# Mutating an antibody Fv against a Methanoplanus PAS domain-containing protein

An arginine on a helix of the target, a PAS domain-containing protein from Methanoplanus, marks the site addressed by this antibody Fv. All structures and binding outcomes described here are computed, not measured.

Target sequence: MDFLRKKNDQSRLYRFAFHYSPVGICIISHPDFEILEINRSFTEMVCSGADVKGKLFSSVWEKTKERDILMTGIVRNGVFGWERLKLKGPEDSGSVYLVHGVMFDDSYIMISVKIPEET

Starting Fv: VH: EVKLEESGAELVRPGASVTLSCAASGYTFTSYYMHWVKQPPVGGLEWIGTLDPKNGETAYNQNFKGRATLTADKSSSTAYMELRSLTSEDSAVYYCTRDIFKRNSSGFKYDKDYWGQGTSVTVSS VL: DIQMTQSPSSLSASLGGKVTITCQSSQDILGPIGWYQHKPGKGPRLLIHYADTLEPDIPSRFSGSGSGRDYSFSISNLEPEDTATYYCLQFYSRLWTFGAGTKLELK

Here is the predicted structure of the unmutated complex.
């Protein structure tokens, strides 16, 4: 059916754009902070390839003051970044990321991440 | 010296509109959200809404949506609140207050609390 | 829409005593909560921001604590000028929410 093919093709293009982005992207719920969508770049940069979809965002970056600054900044302003933040994964002492965030519908937060190029 | 100077007391009739002003000085006007707060004669403080003075974006308490309009004039560093369709329940003191965090800051840089002196609005027939 | 449930609605206490007021948010607010003092004929005055940080010129007998959804505010060594209504405010969101207030009277 032509309508179903168009919907399927459009969905495939959005998934392609999402996963082939050189920027790491993670979408989480607010206020529960559940990971709803995560692209390949984010998984490789931040999660060492681990599949964390459906888990709490603390499985990616532990609750720290810098993570709370990021999340509060997004909620208060609707947008945060780009900023350099040291964010702690579950098995490390923290890494510096270049981070951007945006909120939409008061229910979704999109986190974008790059590895800083300096030094 | 940060100052928020509000307009003078208003006596208005039911069904009228009023526009209150809040002139800011001593800081960069576009760097902080501006909030408006109602102090009724009986009851607690009630948040009305917030204005982003840089781009004009607003958000409102549901109780005031459709009746309140927040605006700003960057050239005079003045915030305005228009209240429409006034009733006796709108008789109150109205404050402007600056957000304690900078707009678009990386978070918890505290800044001092600043309030206008309040504008009394009396709605009577 | 973040709701702030403040308790109690009123308190009566003795000079030199201690009182505690609580606020519970409908969701985790990560610490951006303020405690305000409001006296008749005067504008509100911020005493504590970010749950536990005293404002300049505020006596150390005022204190705050809490995290997540549960926050407390205390006044020790109560003095006559502490007669006021106290409010919590969440400013985690720019859609602010005041608690309903606690009227404190001294005996």
């Amino acid at each position: 059916m032509d309508f179903l093919r168009k919907k399927n093709d459009q969905s495939r293009l959005y998934r392609f754009a999402f996963h082939y982005s050189p920027v790491g992207i993670c979408i989480i719920s607010h206020p529960d902070f559940e990971i709803l969508e995560i692209n390949r770049s984010f998984t490789e940069m931040v999660c060492s390839g681990a599949d964390v979809k459906g888990k709490l965002f603390s499985s990616v970056w532990e609750k720290t003051k810098e993570r709370d600054i990021l999340m509060t900044g997004i909620v208060r302003n609707g947008v945060f970044g780009w900023e350099r933040l040291k964010l702690k994964g579950p098995e490390d002492s923290g890494s510096v990321y270049l981070v951007h965030g945006v909120m939409f519908d008061d229910s979704y937060i999109m986190i974008s991440v790059k590895i800083p190029e300096e030094t | 010296e940060v100052k928020l100077e509000e307009s003078g007391a208003e006596l208005v009739r039911p069904g009228a509109s009023v526009t209150l002003s809040c002139a800011a000085s001593g800081y960069t006007f576009t760097s902080y959200y501006m909030h408006w707060v109602k102090q009724p004669p009986v009851g607690g403080l009630e948040w009305i809404g917030t204005l982003d003075p840089k781009n004009g974006e607003t958000a409102y308490n549901q109780n005031f949506k459709g009746r309140a309009t927040l605006t700003a004039d960057k050239s005079s560093s003045t915030a305005y609140m228009e209240l429409r369709s006034l009733t006796s329940e709108d008789s109150a003191v109205y404050y402007c207050t600056r957000d304690i965090f900078k707009r678009n800051s990386s978070g918890f840089k505290y800044d001092k609390d600043y309030w206008g002196q309040g504008t009394s609005v009396t709605v009577s027939s | 829409d973040i709701q702030m449930t403040q308790s109690p609605s009123s308190l009566s206490a003795s000079l030199g005593g201690k009182v505690t007021i609580t606020c519970q948010s409908s969701q985790d607010i990560l610490g951006p909560i303020g405690w305000y003092q409001h006296k008749p004929g005067k504008g509100p005055r911020l005493l504590i921001h970010y749950a536990d940080t005293l404002e300049p010129d505020i006596p150390s007998r005022f204190s705050g604590s809490g995290s997540g959804r549960d926050y407390s505010f205390s006044i020790s060594n109560l003095e006559p000028e502490d007669t006021a209504t106290y409010y919590c405010l969440q400013f985690y969101s720019r859609l602010w929410t005041f608690g309903a207030g606690t009227k404190l009277e001294l005996k």

Numbering is sequential along each chain, and binder residues are labelled VH or VL. At the start, that arginine, target R76, forms a salt bridge with VH D99, lies against VH F101 and hydrogen-bonds to the backbone of VL F91. Each design is made from the running best and compared with it.

## 1. VH K54E/G107S

Predicted affinity for the target increases following VH K54E/G107S. VH position 54, in CDR-H2, makes no lasting target contact with either charge. In CDR-H3, VH G107 grazes target I69, whereas the serine has no stable contact. Elsewhere, VL Y92 gains packing against target H30. These contacts do little to explain the gain or divide it between the mutations. Both are carried forward.

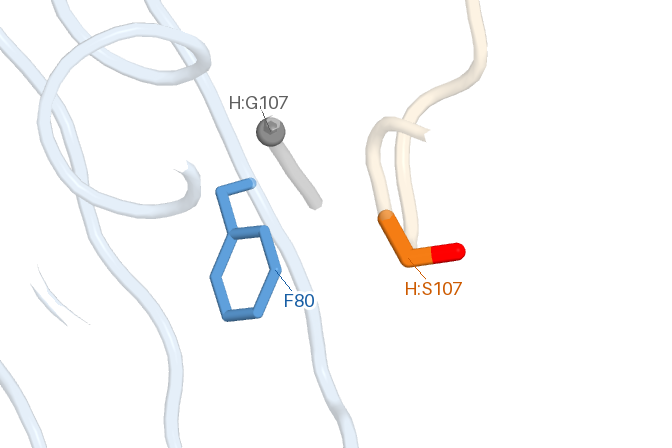
VH G107S near target F80, with the old binder laid onto the new pose, the old side chain gray, the new one orange and target residues blue. Throughout, dashed lines are the polar contacts of just the one model drawn; the text goes by what most predictions agree on, which may be fewer bonds.

## 2. VL F91L

The binder is changed by VL F91L, with essentially no net effect on predicted binding. This CDR-L3 position hydrogen-bonds to target R76 through its backbone, which leucine does equally well. VH F108 gains contact with target R76, while VL Y50 loses its packing against target I69 and VL Y92 against target H30. The running best is unchanged.

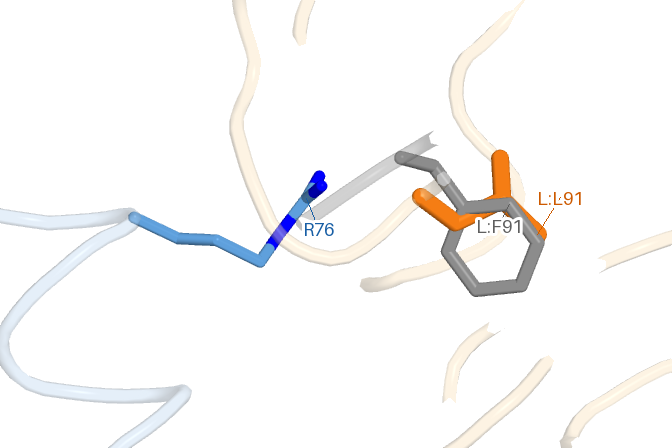
VL F91L beside target R76.

## 3. VH F108G/VL Y50A

Should VH F108G/VL Y50A be adopted, the target is expected to be held far more weakly. In the running best, VH F108 of CDR-H3 covers target T72, G73 and N77, and VL Y50 of CDR-L2 rests against target K65 and I69. The variant cannot be placed reliably on the target. Removing both rings probably uncovers much of the helical surface, though their separate costs are unknown. Neither mutation is kept.

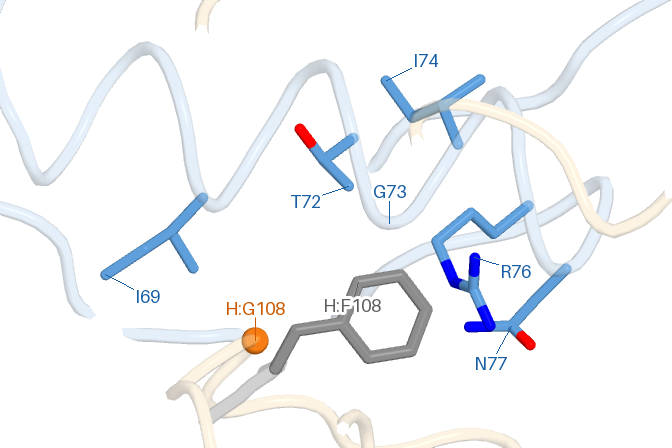
VH F108G with target I69, T72, G73, I74, R76 and N77.

## 4. VH F101R/VL L30N

The model says VH F101R/VL L30N greatly weakens the interface. VH F101, in CDR-H3, lies against target R76, and VL L30, in CDR-L1, against target F33 and D68. After mutation, the binding geometry is uncertain. Arginine could repel target R76, and asparagine is a poor partner for an aromatic ring, so either may be responsible. The pair is discarded.

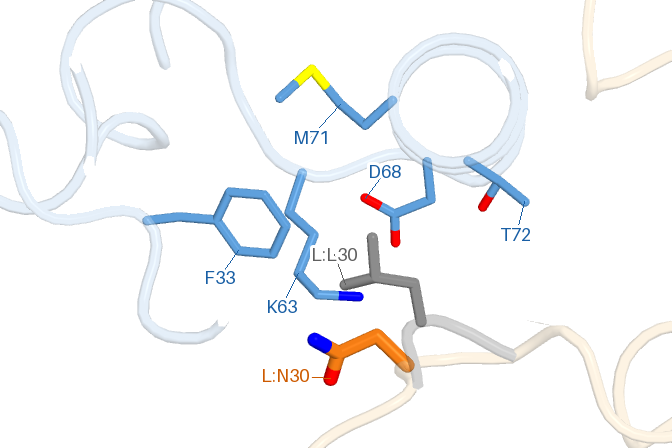
VL L30N with target F33, K63, D68, M71 and T72, the variant laid onto the earlier design's pose.

## 5. VL Y92H

Predicted affinity falls sharply following VL Y92H. The CDR-L3 tyrosine hydrogen-bonds to target H30 and packs against target H30, T72 and V75. With histidine, no dependable complex emerges. The shorter, more polar side chain probably cannot reach the loop histidine while also covering the helix. Tyrosine stays.

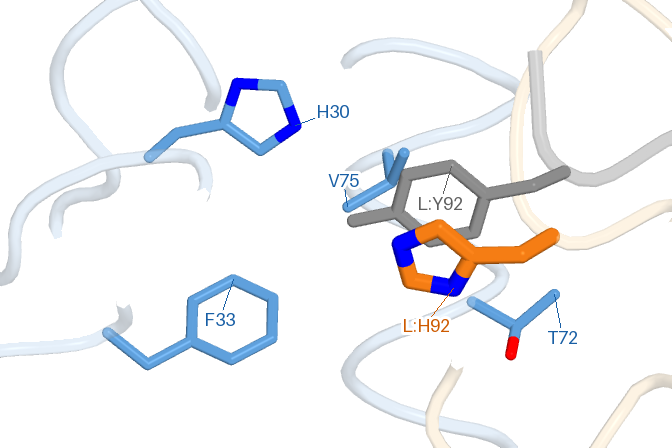
VL Y92H among target H30, F33, T72 and V75.

## 6. VH D99M/VL D52E

The binder is changed by VH D99M/VL D52E, and severe impairment of binding is predicted. Both aspartates form salt bridges: VH D99 in CDR-H3 with target R76, and VL D52 in CDR-L2 with target K65. The variant has no well-defined placement. Methionine removes one charge, while glutamate keeps the other but extends its reach. Losing the arginine's partner is a plausible cause, although the two effects are not separated. Both aspartates are retained.

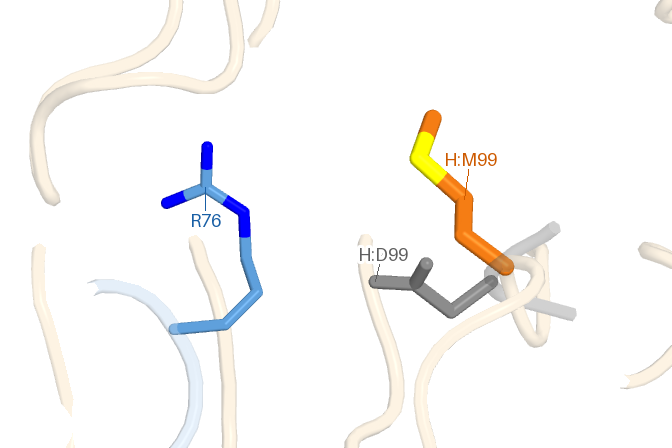
VH D99M beside target R76.

## 7. VL E55Q

Should VL E55Q be adopted, the target is predicted to be held more weakly. Neither residue at this CDR-L2 position touches the target consistently, though VL R94 loses its packing against target R76. The lost negative charge may matter near a site rich in lysine and arginine, but direct contacts do not explain the result. Glutamate stays.

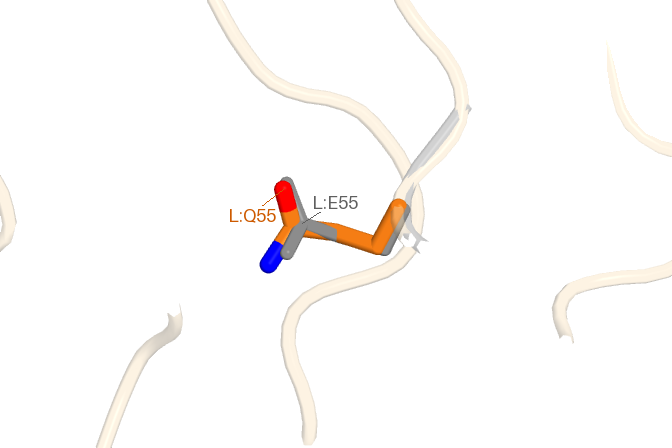
VL E55Q, the old binder laid onto the new pose, with no target residue close enough to draw.

## 8. VH S106N/F108R

The model says VH S106N/F108R weakens the interface substantially. In CDR-H3, VH S106 rests against target E83, whereas asparagine only brushes target F80. VH F108 covers target T72, G73 and N77, whereas arginine lies against target I69. VL R94 also loses contact with target R76. A flexible cation may be a poor substitute for a flat ring here, but either mutation could contribute. Neither is kept.

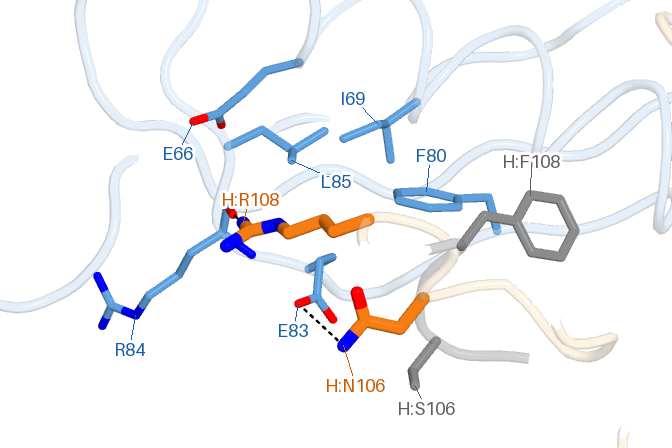
VH S106N/F108R with target E66, I69, F80, E83, R84 and L85, the old binder laid onto the new pose.

## 9. VH Y33G/VL Q27G

Predicted affinity decreases greatly following VH Y33G/VL Q27G. VH Y33, in CDR-H1, hydrogen-bonds to target N77, and VL Q27, in CDR-L1, rests against target P31. Neither glycine maintains contact. VH F108 gains packing against target R76, but VL R94 loses both its packing there and its hydrogen bond to that residue's backbone. The pair appears to release opposite edges of the site and is dropped.

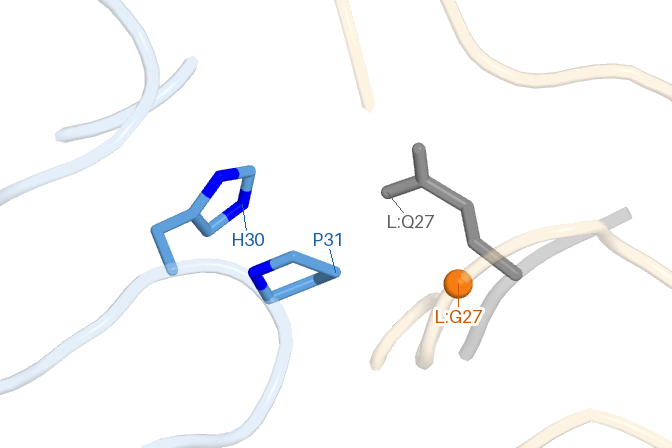
VL Q27G near target H30 and P31.

## 10. VL P32I/F91L

The binder is changed by VL P32I/F91L, and the predicted result is enhanced binding. In CDR-L1, isoleucine packs against target T72 as proline does. VL L91 keeps the backbone hydrogen bond to target R76, and VH F108 gains contact with that arginine. Since VL F91L alone is neutral in design 2, the gain likely depends on VL P32I, by itself or in combination. The branched side chain may fit the helix more closely, or the loss of proline may relax the loop. Both mutations enter the running best.

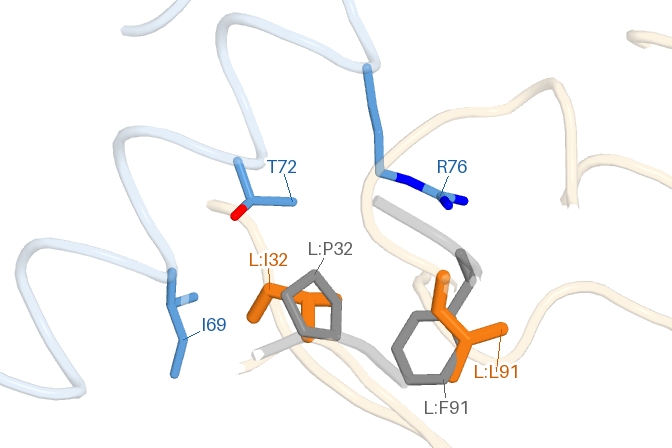
VL P32I/F91L with target I69, T72 and R76.

## 11. VH S107G

Should VH S107G be adopted, the target is expected to be held less tightly. Neither residue makes persistent contact, and the added packing of VL L30 against target M71 does not account for a loss. This reversion isolates one mutation from design 1 and supports a role for serine, perhaps in limiting the flexibility of CDR-H3. Serine is retained.

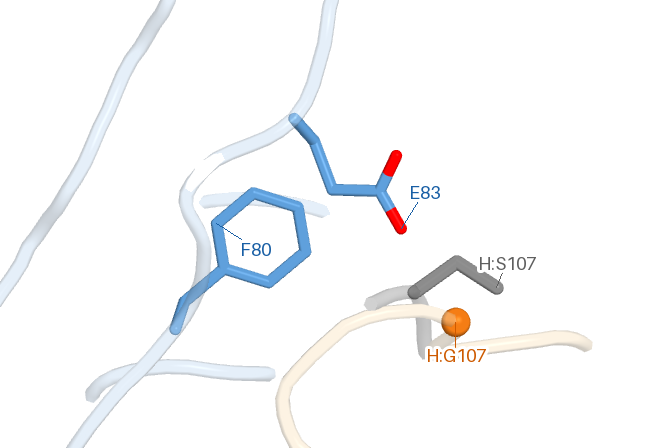
VH S107G near target F80 and E83.

## 12. VL L30Y

The model says VL L30Y severely weakens the interface. Leucine sits against target F33 and D68, while the tyrosine variant finds no convincing position on the target. The larger, rigid ring may not fit between strand and helix. Together with design 4, this suggests a preference for a medium-sized nonpolar side chain. Leucine stays.

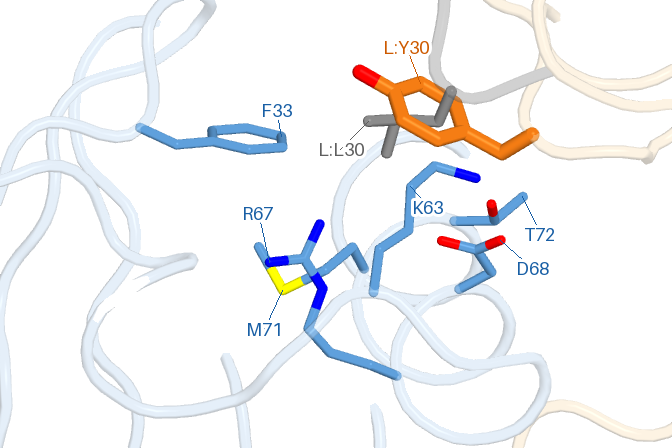
VL L30Y with target F33, K63, R67, D68, M71 and T72.

## 13. VL G31S

Predicted affinity increases following VL G31S. The CDR-L1 glycine has no lasting contact, whereas serine hydrogen-bonds to target K63. VL Y50 also gains a hydrogen bond to the backbone of target T64, VL L30 packs against target M71, and VH Y110 meets target K65. A small hydroxyl suits the lysine's amino group and appears to settle this edge of the interface. The mutation joins the running best.

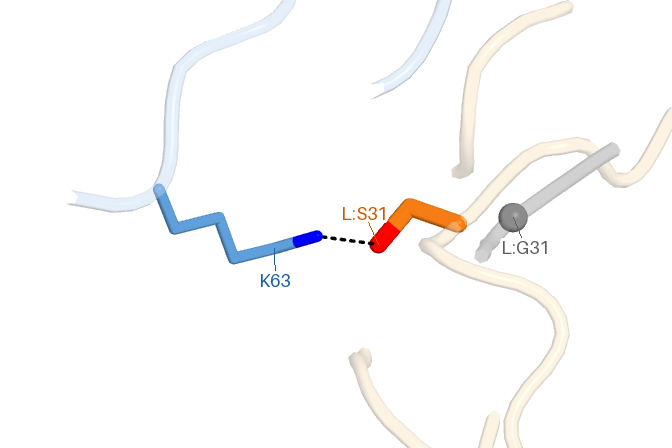
VL G31S beside target K63.

## 14. VH F101L

The binder is changed by VH F101L, and predicted binding stays about level. Phenylalanine contacts target I69 and R76, while leucine keeps only the latter. VH Y33 gains a hydrogen bond to target N77, and VL Y92 loses its backbone hydrogen bond to target R76. Nonpolar bulk beside the arginine seems sufficient without an aromatic ring. The running best keeps phenylalanine.

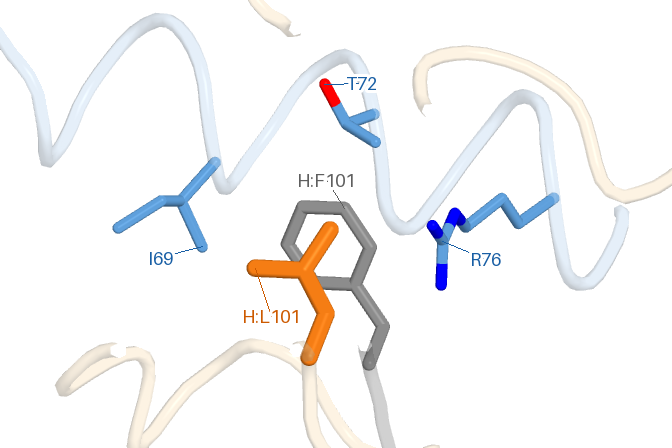
VH F101L with target I69, T72 and R76.

## 15. VH F108L/VL L30Y

Should VH F108L/VL L30Y be adopted, the target is predicted to be held much more weakly. VH F108 now rests against target I69, and VL L30 against target F33, D68 and M71. The variant's placement is unresolved. VL L30Y alone has a similar effect in design 12, so little can be inferred about VH F108L. Neither is carried forward.

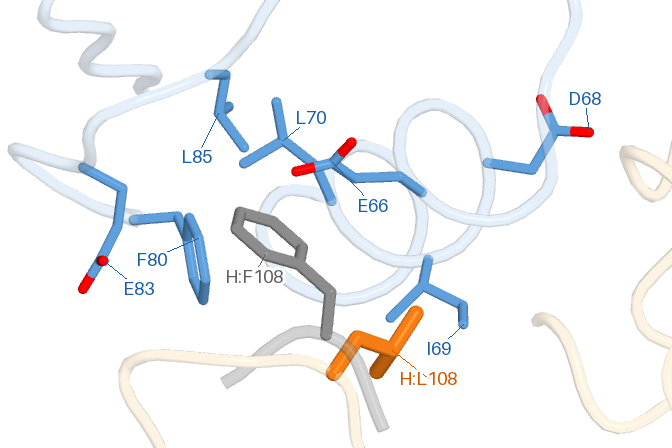
VH F108L with target E66, D68, I69, L70, F80, E83 and L85, the variant laid onto the earlier design's pose.

## 16. VL S31T

The model says VL S31T greatly weakens the interface. Threonine retains a hydroxyl but loses serine's hydrogen bond to target K63. VH Y110 also leaves target K65 and I69, and the framework residue VL H49 loses its hydrogen bond to target K65. The extra methyl group may misorient the hydroxyl or displace the loop. Serine stays.

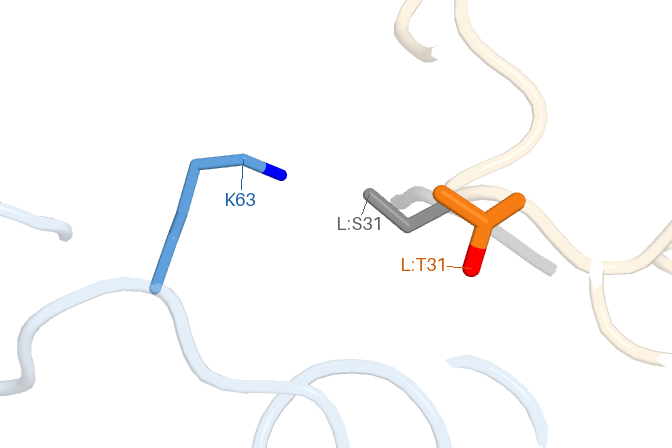
VL S31T near target K63.

## The final design

The best overall is design 13, carrying VH K54E/G107S and VL G31S/P32I/F91L. It is predicted to bind far better than the starting Fv, with a confidently modelled interface.

Final Fv: VH: EVKLEESGAELVRPGASVTLSCAASGYTFTSYYMHWVKQPPVGGLEWIGTLDPENGETAYNQNFKGRATLTADKSSSTAYMELRSLTSEDSAVYYCTRDIFKRNSSSFKYDKDYWGQGTSVTVSS VL: DIQMTQSPSSLSASLGGKVTITCQSSQDILSIIGWYQHKPGKGPRLLIHYADTLEPDIPSRFSGSGSGRDYSFSISNLEPEDTATYYCLQLYSRLWTFGAGTKLELK

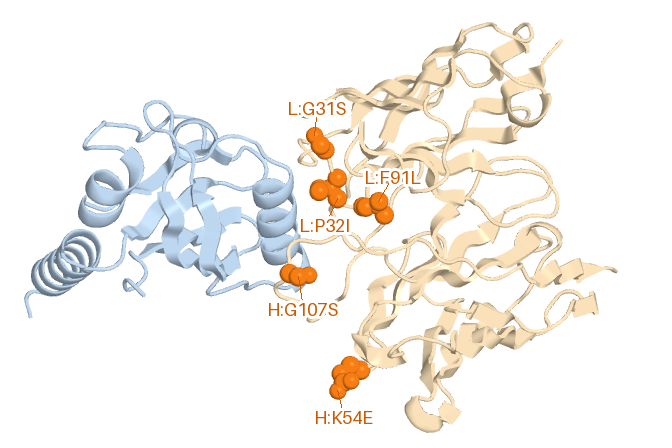
The final complex, with the target pale blue, the binder pale orange and side chains that differ from the start as orange spheres.

## What the target wants from a binder

The predictions favor surrounding target R76 with an acid at VH 99, phenylalanine or leucine at VH 101, and backbone hydrogen bonds from VL 91 and 92. Along the helix, they favor tyrosine at VL 92, linking target T72 and V75 to H30, isoleucine at VL 32, and leucine at VL 30 against target F33, D68 and M71. The polar edge around target K63, T64 and K65 suits serine at VL 31, supported by VL H49, VL Y50 and VH Y110. Away from direct contact, VH S107 and VL E55 are preferred.

The clearest substitutions to avoid are tyrosine at VL 30, threonine at VL 31 and histidine at VL 92. Paired mutations also argue against removing the rings of VH Y33, VH F108 and VL Y50, neutralizing VH D99, or placing arginine at VH 101 or 108, although their individual costs remain unresolved.